The starting design was a 120-residue nanobody (VHH) set against a largely helical site on a DUF732 domain-containing protein from Williamsia herbipolensis. All structures and effects on binding described here were computed, and none was measured. Residues are numbered sequentially along each chain, without an antibody numbering scheme.

Target sequence, possibly one domain of the protein: MTGVAAALVVSVAACGSTAAPSATGSSSSSVSPPSSASRTPSPAEQSAAAELEKAIGATRDQAFLGILQISSLQYGDLKFADDATLVATAQKTCTDLASGAPRQSVVTEVAQNYGGDTRRADFFVTQATSTFCP

Starting design: QVQLQESGGGLVQPGGSLRLSCTASESTSSIFLMGWYRQISGKERELVARILSNGDFTDYSDSVKGRFTITRDNTKNTVYLQMNSLKRGDTAVYYCNAYRIKDDIVQEIWGQGTQVTVSS

The predicted pose of the binder on its target:
Amino acid sequence: MTGVAAALVVSVAACGSTAAPSATGSSSSSVSPPSSASRTPSPAEQSAAAELEKAIGATRDQAFLGILQISSLQYGDLKFADDATLVATAQKTCTDLASGAPRQSVVTEVAQNYGGDTRRADFFVTQATSTFCP
Amino acid sequence: QVQLQESGGGLVQPGGSLRLSCTASESTSSIFLMGWYRQISGKERELVARILSNGDFTDYSDSVKGRFTITRDNTKNTVYLQMNSLKRGDTAVYYCNAYRIKDDIVQEIWGQGTQVTVSS
Repeated sequence: MTGVAAALVVSVAACGSTAAPSATGSSSSSVSPPSSASRTPSPAEQSAAAELEKAIGATRDQAFLGILQISSLQYGDLKFADDATLVATAQKTCTDLASGAPRQSVVTEVAQNYGGDTRRADFFVTQATSTFCP
Repeated sequence: QVQLQESGGGLVQPGGSLRLSCTASESTSSIFLMGWYRQISGKERELVARILSNGDFTDYSDSVKGRFTITRDNTKNTVYLQMNSLKRGDTAVYYCNAYRIKDDIVQEIWGQGTQVTVSS
């Protein structure tokens, strides 16, 4: 009597129920492309796309400033001062590197503009280098 | 004289996948933007996808969002376009494009194009 009751569990094991959900909860299939569902870009994305269009038609300084603006979506505010100061800082970054200053010391100096945040400073130095260093 | 070399085009059935590659002939340090445009026969060249070289910002046309993915490998001076769930309307010549800063100006650079044909 009791042992036969254990056989009823059989139907539960059957199948259907667990097979589907555990069809290998292996699913990275839960991963969706983040942009797949949205047909309307967010205001921030629209603004970044507009800045990018401006940068590709711009002078060196304006392209640099536009890239800082766009990248602020990822890094937080990268424009720590007015445009003239940002460009001057980037040019000084390049001059310091060309004079043999270690890159890490240049990043640490720039980080002072970001309250010590070396991640934003590292991005700034990388972009300044690619834009203003010969 | 930066040159862009595309590869990976070809013939594929609807629903299929292709991966395009574009390699710059020299260091991408001065390149700030790379991407893909396409020209469907009888139409003007249109943006497909683009990516900042030094950041993670990407920009896709609405017609390819969710199906195409652009990535980059700066150590190889290369960007990739993974094209999934291809449709007959994706048939076009795909051009790699880059923007770099040289001599205080932004310079636009184009590849030669690679044909993608989606046909059953």

The binder engaged the target with all three complementarity-determining regions (CDRs). Phe32 and Leu33 of CDR1, Leu52 and Phe57 of CDR2, and Tyr99 and Val106 of CDR3 together covered a hydrophobic surface formed by target Ala48, Leu52, Ile56, Ile67, Ile70 and Leu73, while binder Ile101 lay against target Arg60 and Thr131. Binder Arg50 and Asp104 formed salt bridges with target Glu53 and Arg60, respectively. Binder Asn54 hydrogen-bonded to target Gln127 and Ser130, and binder Asp56 to target Gln74.

## Candidate 1: Ser29Arg

The swap Ser29Arg was flagged as probably binding far more tightly than the starting design. In CDR1, the serine had only grazed target Ser130. With the binder in a shifted pose, arginine packed against target Ser130 and Cys133 and hydrogen-bonded to the backbone of Pro134. Its length and hydrogen-bond donors plausibly suited the exposed backbone at the target's C-terminal end. This candidate became the running best.

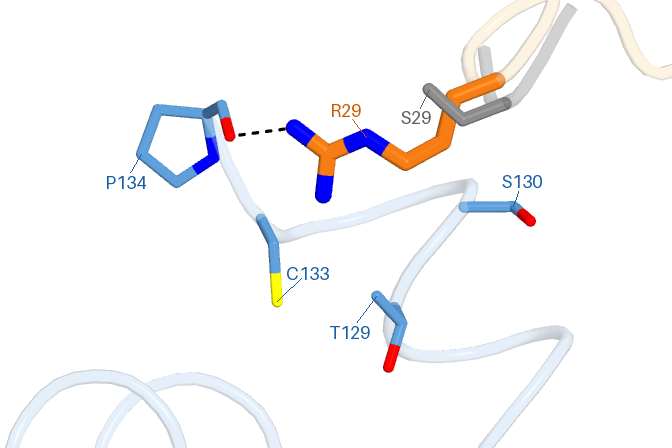
Ser29Arg beside target Thr129, Ser130, Cys133 and Pro134, with the old side chain gray, the new one orange and target residues blue. The close-ups each come from a single predicted structure, whose polar contacts are dashed; the discussion ignores those that don't recur across predictions.

## Candidate 2: Phe32Trp

With Phe32Trp, the binder was predicted to grip the target much worse than the running best. The CDR1 phenylalanine had rested on target Ile67, but the variant could not be placed with confidence, leaving no new contacts to read. The larger indole may have been too bulky for this hydrophobic spot. Phe32 was retained.

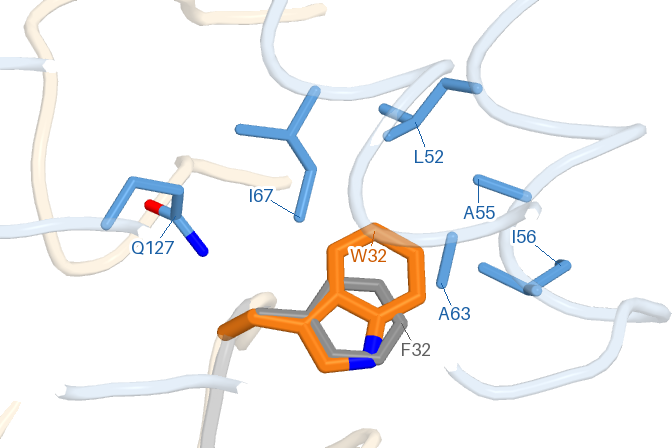
Phe32Trp overlaid on the earlier pose, near target Ile56, Ala63 and Ile67.

## Candidate 3: Phe57Ile

With Phe57Ile, the modelled binder appeared to bind less tightly. The CDR2 phenylalanine had spanned target Ala48, Leu52, Ile70 and Leu73, whereas isoleucine, in a shifted pose, reached only Ile70. Binder Asn54 gained packing against target Thr126, evidently without making up the loss. Hydrophobicity alone seemed insufficient where a broad ring could bridge helices, and the swap was dropped.

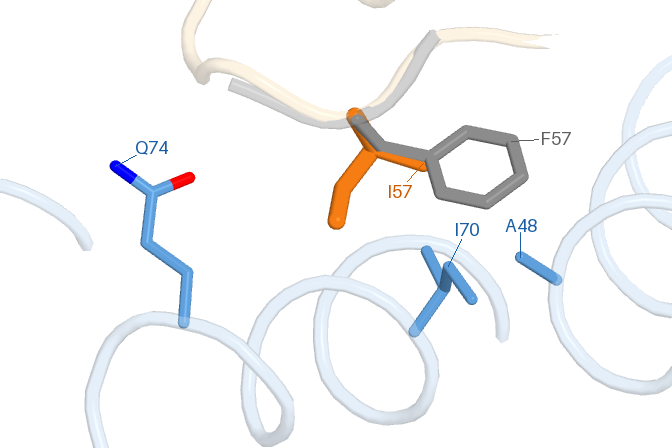
Phe57Ile near target Ala48, Ile70 and Gln74, with the old binder overlaid on the new pose.

## Candidate 4: Val106Phe

For Val106Phe, the model indicated severely impaired binding. The CDR3 valine had packed against target Ile56, and no reliable pose emerged for its replacement. Both side chains are hydrophobic, so size or shape was the likelier problem, although no contacts were available to confirm this. Valine stayed.

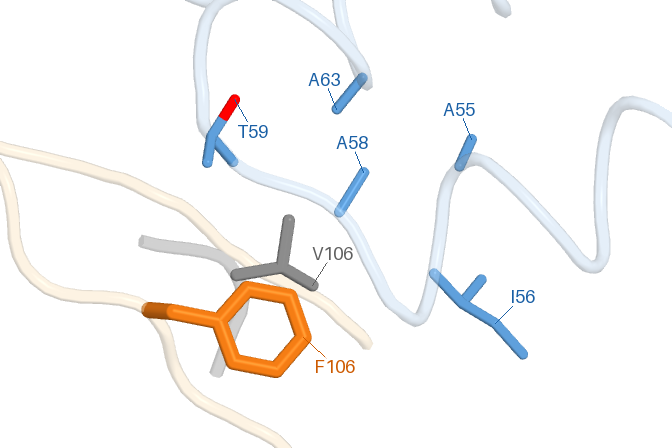
Val106Phe overlaid on the earlier pose, near target Ala55, Ile56 and Thr59.

## Candidate 5: Gly55Gln

Should the binder carry Gly55Gln, its affinity was predicted to fall sharply. In CDR2, the glycine had made only glancing contact with target Gln74, Tyr75 and Phe123. The variant's position on the target was uncertain, and one possible reading is that a long side chain found too little room among these residues. The swap was not kept.

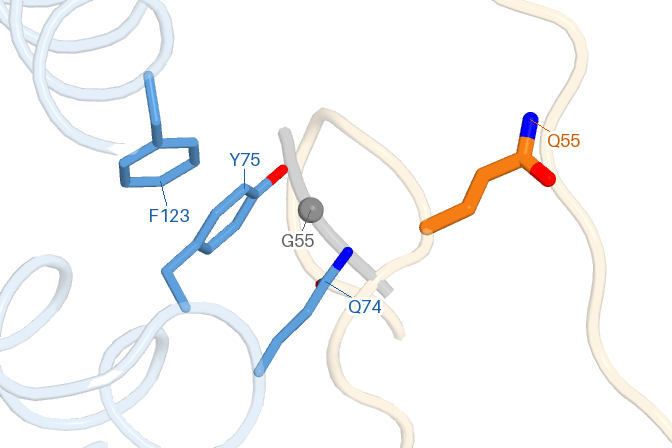
Gly55Gln overlaid on the earlier pose, near target Gln74, Tyr75 and Phe123.

## Candidate 6: Phe57Arg

Edited by Phe57Arg, the binder was expected to bind far less strongly. No dependable pose replaced the one in which the ring covered target Ala48, Leu52, Ile70 and Leu73. A charged group is costly to bury against such nonpolar residues, which may explain why arginine fared even worse than isoleucine. Phe57 remained.

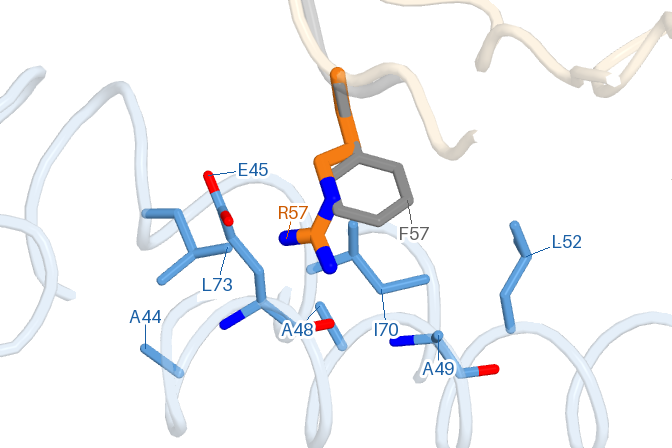
Phe57Arg overlaid on the earlier pose, near target Ala48, Leu52, Ile70 and Leu73.

## Candidate 7: Arg29Tyr

Arg29Tyr was flagged as probably much looser in binding than the running best. Arginine had lain along target Ser130 and Cys133 and bonded to the Pro134 backbone, while the tyrosine variant had no trustworthy placement. Tyrosine can also donate a hydrogen bond, but its rigid ring perhaps could not follow the path of the flexible arginine, which was kept.

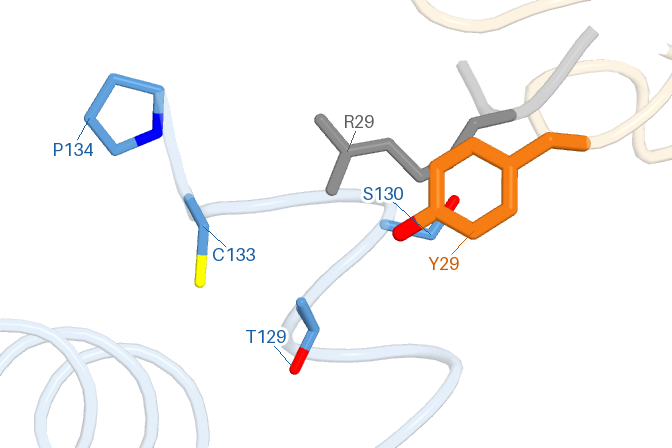
Arg29Tyr beside target Thr129, Ser130, Cys133 and Pro134.

## Candidate 8: Asp59Tyr

With Asp59Tyr, the binder's predicted grip was far worse. This CDR2 aspartate had merely brushed target Ala49, yet the variant could not be positioned reliably. So slight a contact does not explain the result, and the added bulk or the lost charge could each have mattered. The swap was discarded.

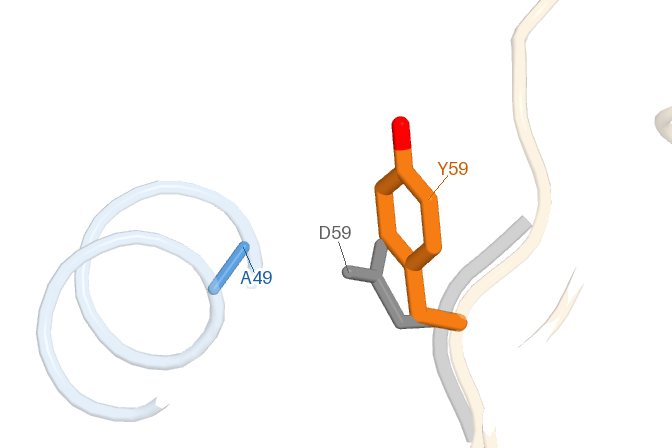
Asp59Tyr overlaid on the earlier pose, near target Ala49.

## Candidate 9: Gly55Trp

With Gly55Trp, the binder appeared in the model to bind much less tightly. Where glycine had just skimmed target Gln74, Tyr75 and Phe123, tryptophan gave no convincing complex, despite the aromatic neighbours. Since glutamine and tryptophan differ greatly in chemistry but are both sizeable, crowding was a reasonable inference. The running best was unchanged.

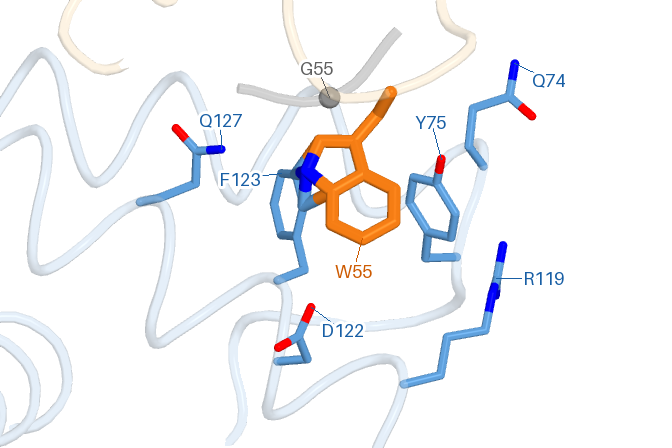
Gly55Trp near target Gln74, Tyr75, Phe123 and Gln127.

## Candidate 10: Asp56Leu

The model's output for Asp56Leu was greatly impaired binding. This CDR2 aspartate had packed against target Gln74 and hydrogen-bonded to it through both backbone and side chain. Leucine is similar in shape but has no side-chain acceptor, which may be why the variant lacked a well-defined pose. Asp56 was retained.

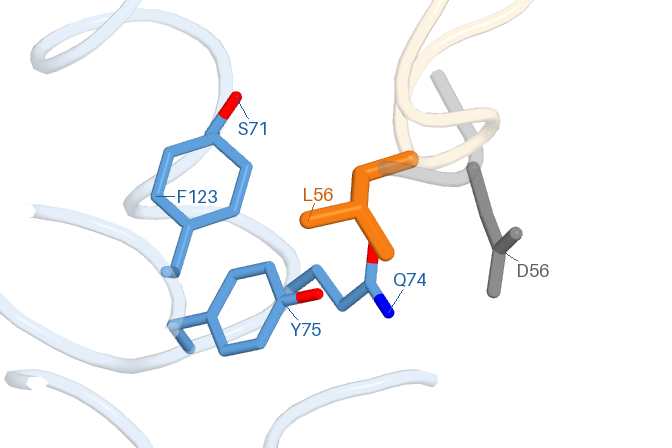
Asp56Leu overlaid on the earlier pose, near target Ser71, Gln74, Tyr75 and Phe123.

## Candidate 11: Arg29Gly

Were the binder to carry Arg29Gly, its computed affinity would fall steeply. The pose shifted, and glycine made a backbone hydrogen bond to target Ser130, but arginine's packing on Ser130 and Cys133 and its bond to Pro134 were gone. The benefit at this position therefore seemed to depend on the arginine side chain, which stayed.

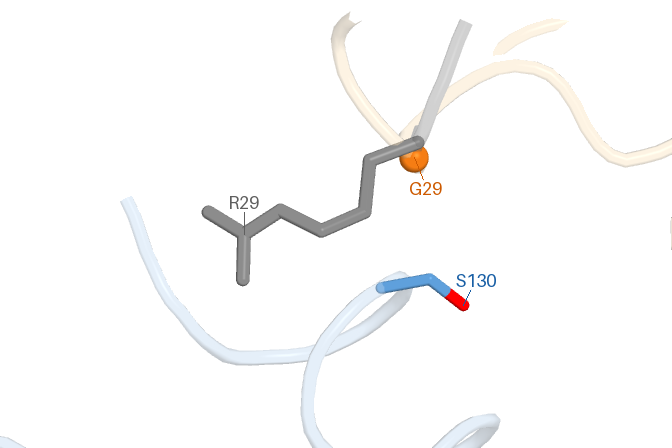
Arg29Gly beside target Ser130, with the old binder overlaid on the new pose.

## Candidate 12: Gly55Ser

If edited by Gly55Ser, the binder was predicted to bind more strongly. In place of glycine's faint contacts, serine hydrogen-bonded to target Ser71 and packed against target Phe123. The pose shifted, and binder Asn54 lost its own packing on Phe123. Serine was apparently small enough to fit where glutamine and tryptophan had not, while offering a hydroxyl to a polar partner. This candidate, carrying Ser29Arg/Gly55Ser, became the running best.

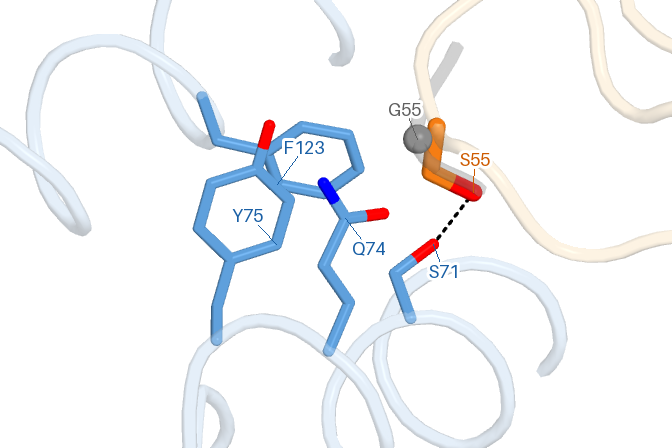
Gly55Ser near target Ser71, Gln74, Tyr75 and Phe123.

## Candidate 13: Asp56Ser

Asp56Ser was flagged as probably binding far more loosely than the running best. In a shifted pose, the new serine packed on target Ser71 and Gln74 and hydrogen-bonded to Ser71, but aspartate's bonds to Gln74 disappeared. Binder Ser55 lost its bond to Ser71, and binder Asn54, though regaining contact with target Phe123, lost its bonds to target Gln127 and Ser130. Taken with the leucine result, this suggested that aspartate held the loop in register for its neighbours. The swap was rejected.

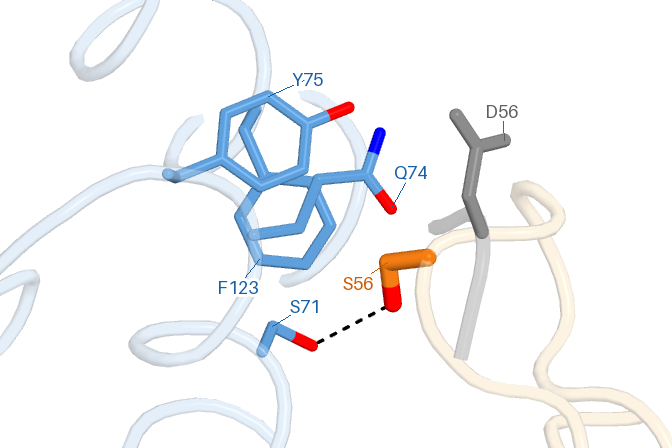
Asp56Ser near target Ser71, Gln74, Tyr75 and Phe123, with the old binder overlaid on the new pose.

## Candidate 14: Asp104Ser

With Asp104Ser, the binder was computed to grip the target much worse. The CDR3 aspartate had held target Arg60 through a salt bridge, packing and a backbone-to-backbone hydrogen bond. The variant settled into no reliable pose, presumably because a neutral hydroxyl could not replace the charge pairing. Aspartate was kept.

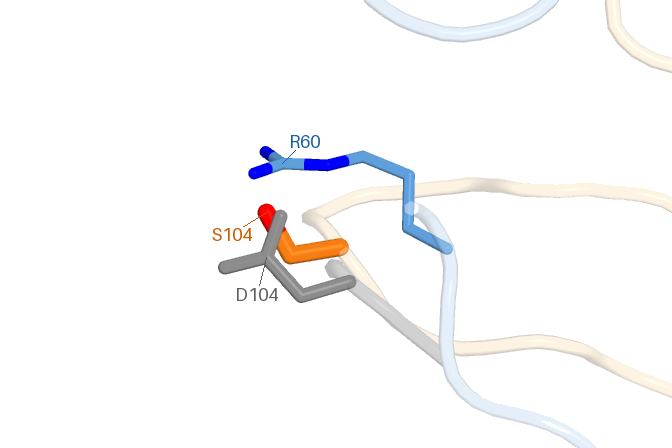
Asp104Ser overlaid on the earlier pose, beside target Arg60.

## Candidate 15: Arg29Phe

With Arg29Phe, modelled binding appeared far less tight. In the running best, arginine hydrogen-bonded through its backbone to target Ser130 and also bonded to the backbone of target Pro134. Phenylalanine, which has no side-chain donor, left the binder without a credible placement. Alongside tyrosine and glycine, it pointed to a need for flexible reach with a donor at the tip. Arg29 remained.

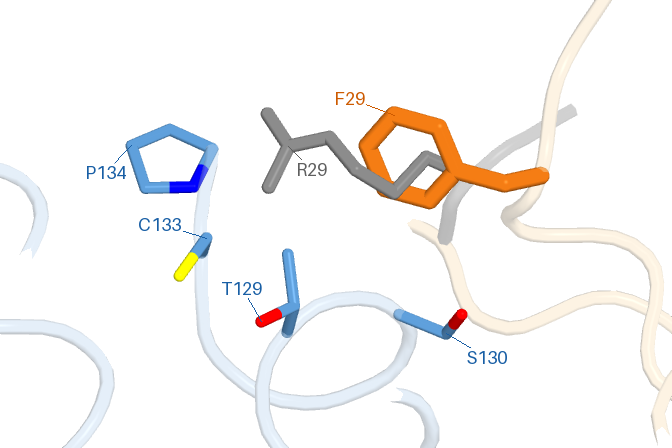
Arg29Phe beside target Thr129, Ser130, Cys133 and Pro134.

## Candidate 16: Leu52Ile

For Leu52Ile, the model reported strongly impaired binding. The binder's CDR2 leucine had packed against target Ile67 and Ile70. Isoleucine kept both contacts and added the target's own Leu52, but the pose shifted and binder Ser55 lost its hydrogen bond to target Ser71. Branching closer to the backbone may have displaced the loop, although the contacts only partly account for so large an effect. Leucine was retained.

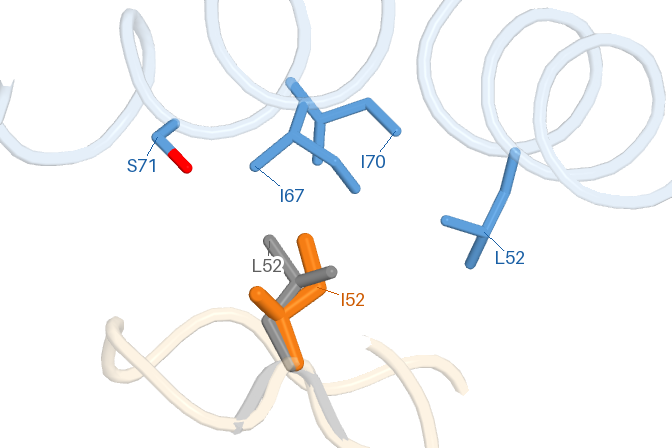
Binder Leu52Ile near target Leu52, Ile67, Ile70 and Ser71, with the old binder overlaid on the new pose.

## Candidate 17: Asp104Leu

Should the binder carry Asp104Leu, its affinity was expected to drop markedly. The aspartate's salt bridge with target Arg60 was no longer possible, and the complex could not be modelled with confidence. That both polar serine and nonpolar leucine fared badly implicated the missing negative charge. The swap was set aside.

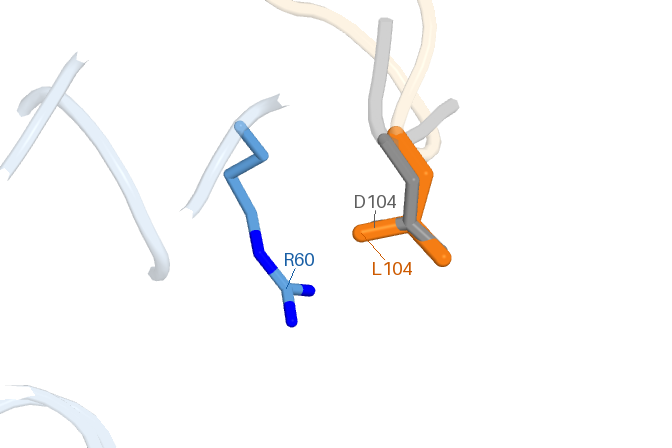
Asp104Leu overlaid on the earlier pose, beside target Arg60.

## Candidate 18: Ile101Phe

Edited by Ile101Phe, the binder was predicted to bind much more strongly. The CDR3 isoleucine had touched target Arg60 and Thr131, and phenylalanine kept both while extending to Ala63 and Ile67. As the pose shifted, binder Phe57 gained contact with target Ala49, and binder Asp104 lost its packing on Arg60 but kept the salt bridge. The ring probably filled hydrophobic space between helices that isoleucine had left open. The swap was carried forward.

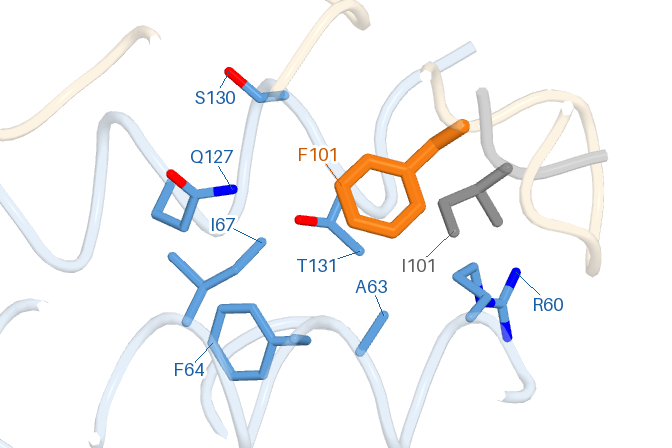
Ile101Phe among target Arg60, Ala63, Phe64, Ile67 and Thr131.

## What the target favors

The best design overall carried Ser29Arg/Gly55Ser/Ile101Phe. It had a confidently modelled interface and was predicted to bind far better than the starting design.

Final design: QVQLQESGGGLVQPGGSLRLSCTASESTRSIFLMGWYRQISGKERELVARILSNSDFTDYSDSVKGRFTITRDNTKNTVYLQMNSLKRGDTAVYYCNAYRFKDDIVQEIWGQGTQVTVSS

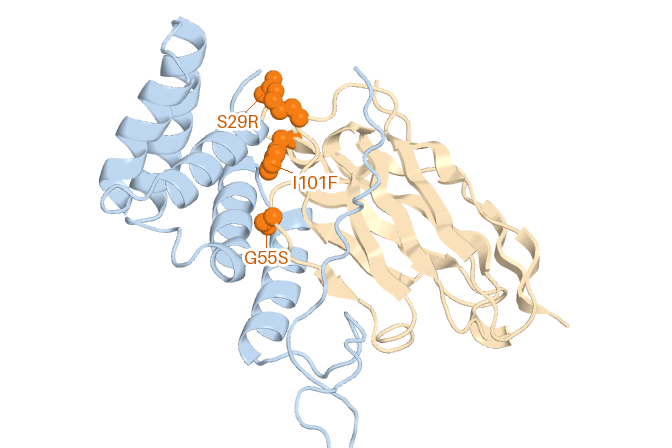
The whole final complex, with the target pale blue, the binder pale orange and side chains that differ from the start as orange spheres.

The predictions favor closely fitted cover of the target's hydrophobic helices. On the binder, this meant phenylalanine at 57 over target Ala48, Ala49, Leu52, Ile70 and Leu73, phenylalanine at 101 reaching target Ala63 and Ile67, and phenylalanine at 32 on target Ile56 and Ile67. Leucine was preferred at binder position 52, against target Ile70, and valine at 106, against target Ile56.

Around that core, they favor specific polar partners: binder Arg29 for the target's C-terminal backbone, a small serine at 55 for target Ser71, Asp56 for target Gln74 and Asp104 for target Arg60. Binder Leu33, Arg50, Asn54 and Tyr99 also contributed contacts but were never varied, so their importance remains untested.

The predictions argue against extra bulk at binder positions 32, 55 and 106, tyrosine at 59, a ring or glycine at 29, a smaller or charged side chain at 57, and neutral replacements for Asp56 or Asp104. Even a conservative swap, such as isoleucine at 52, is disfavored when it is accompanied by a disturbance of the hydrogen bonds that CDR2 makes with the target.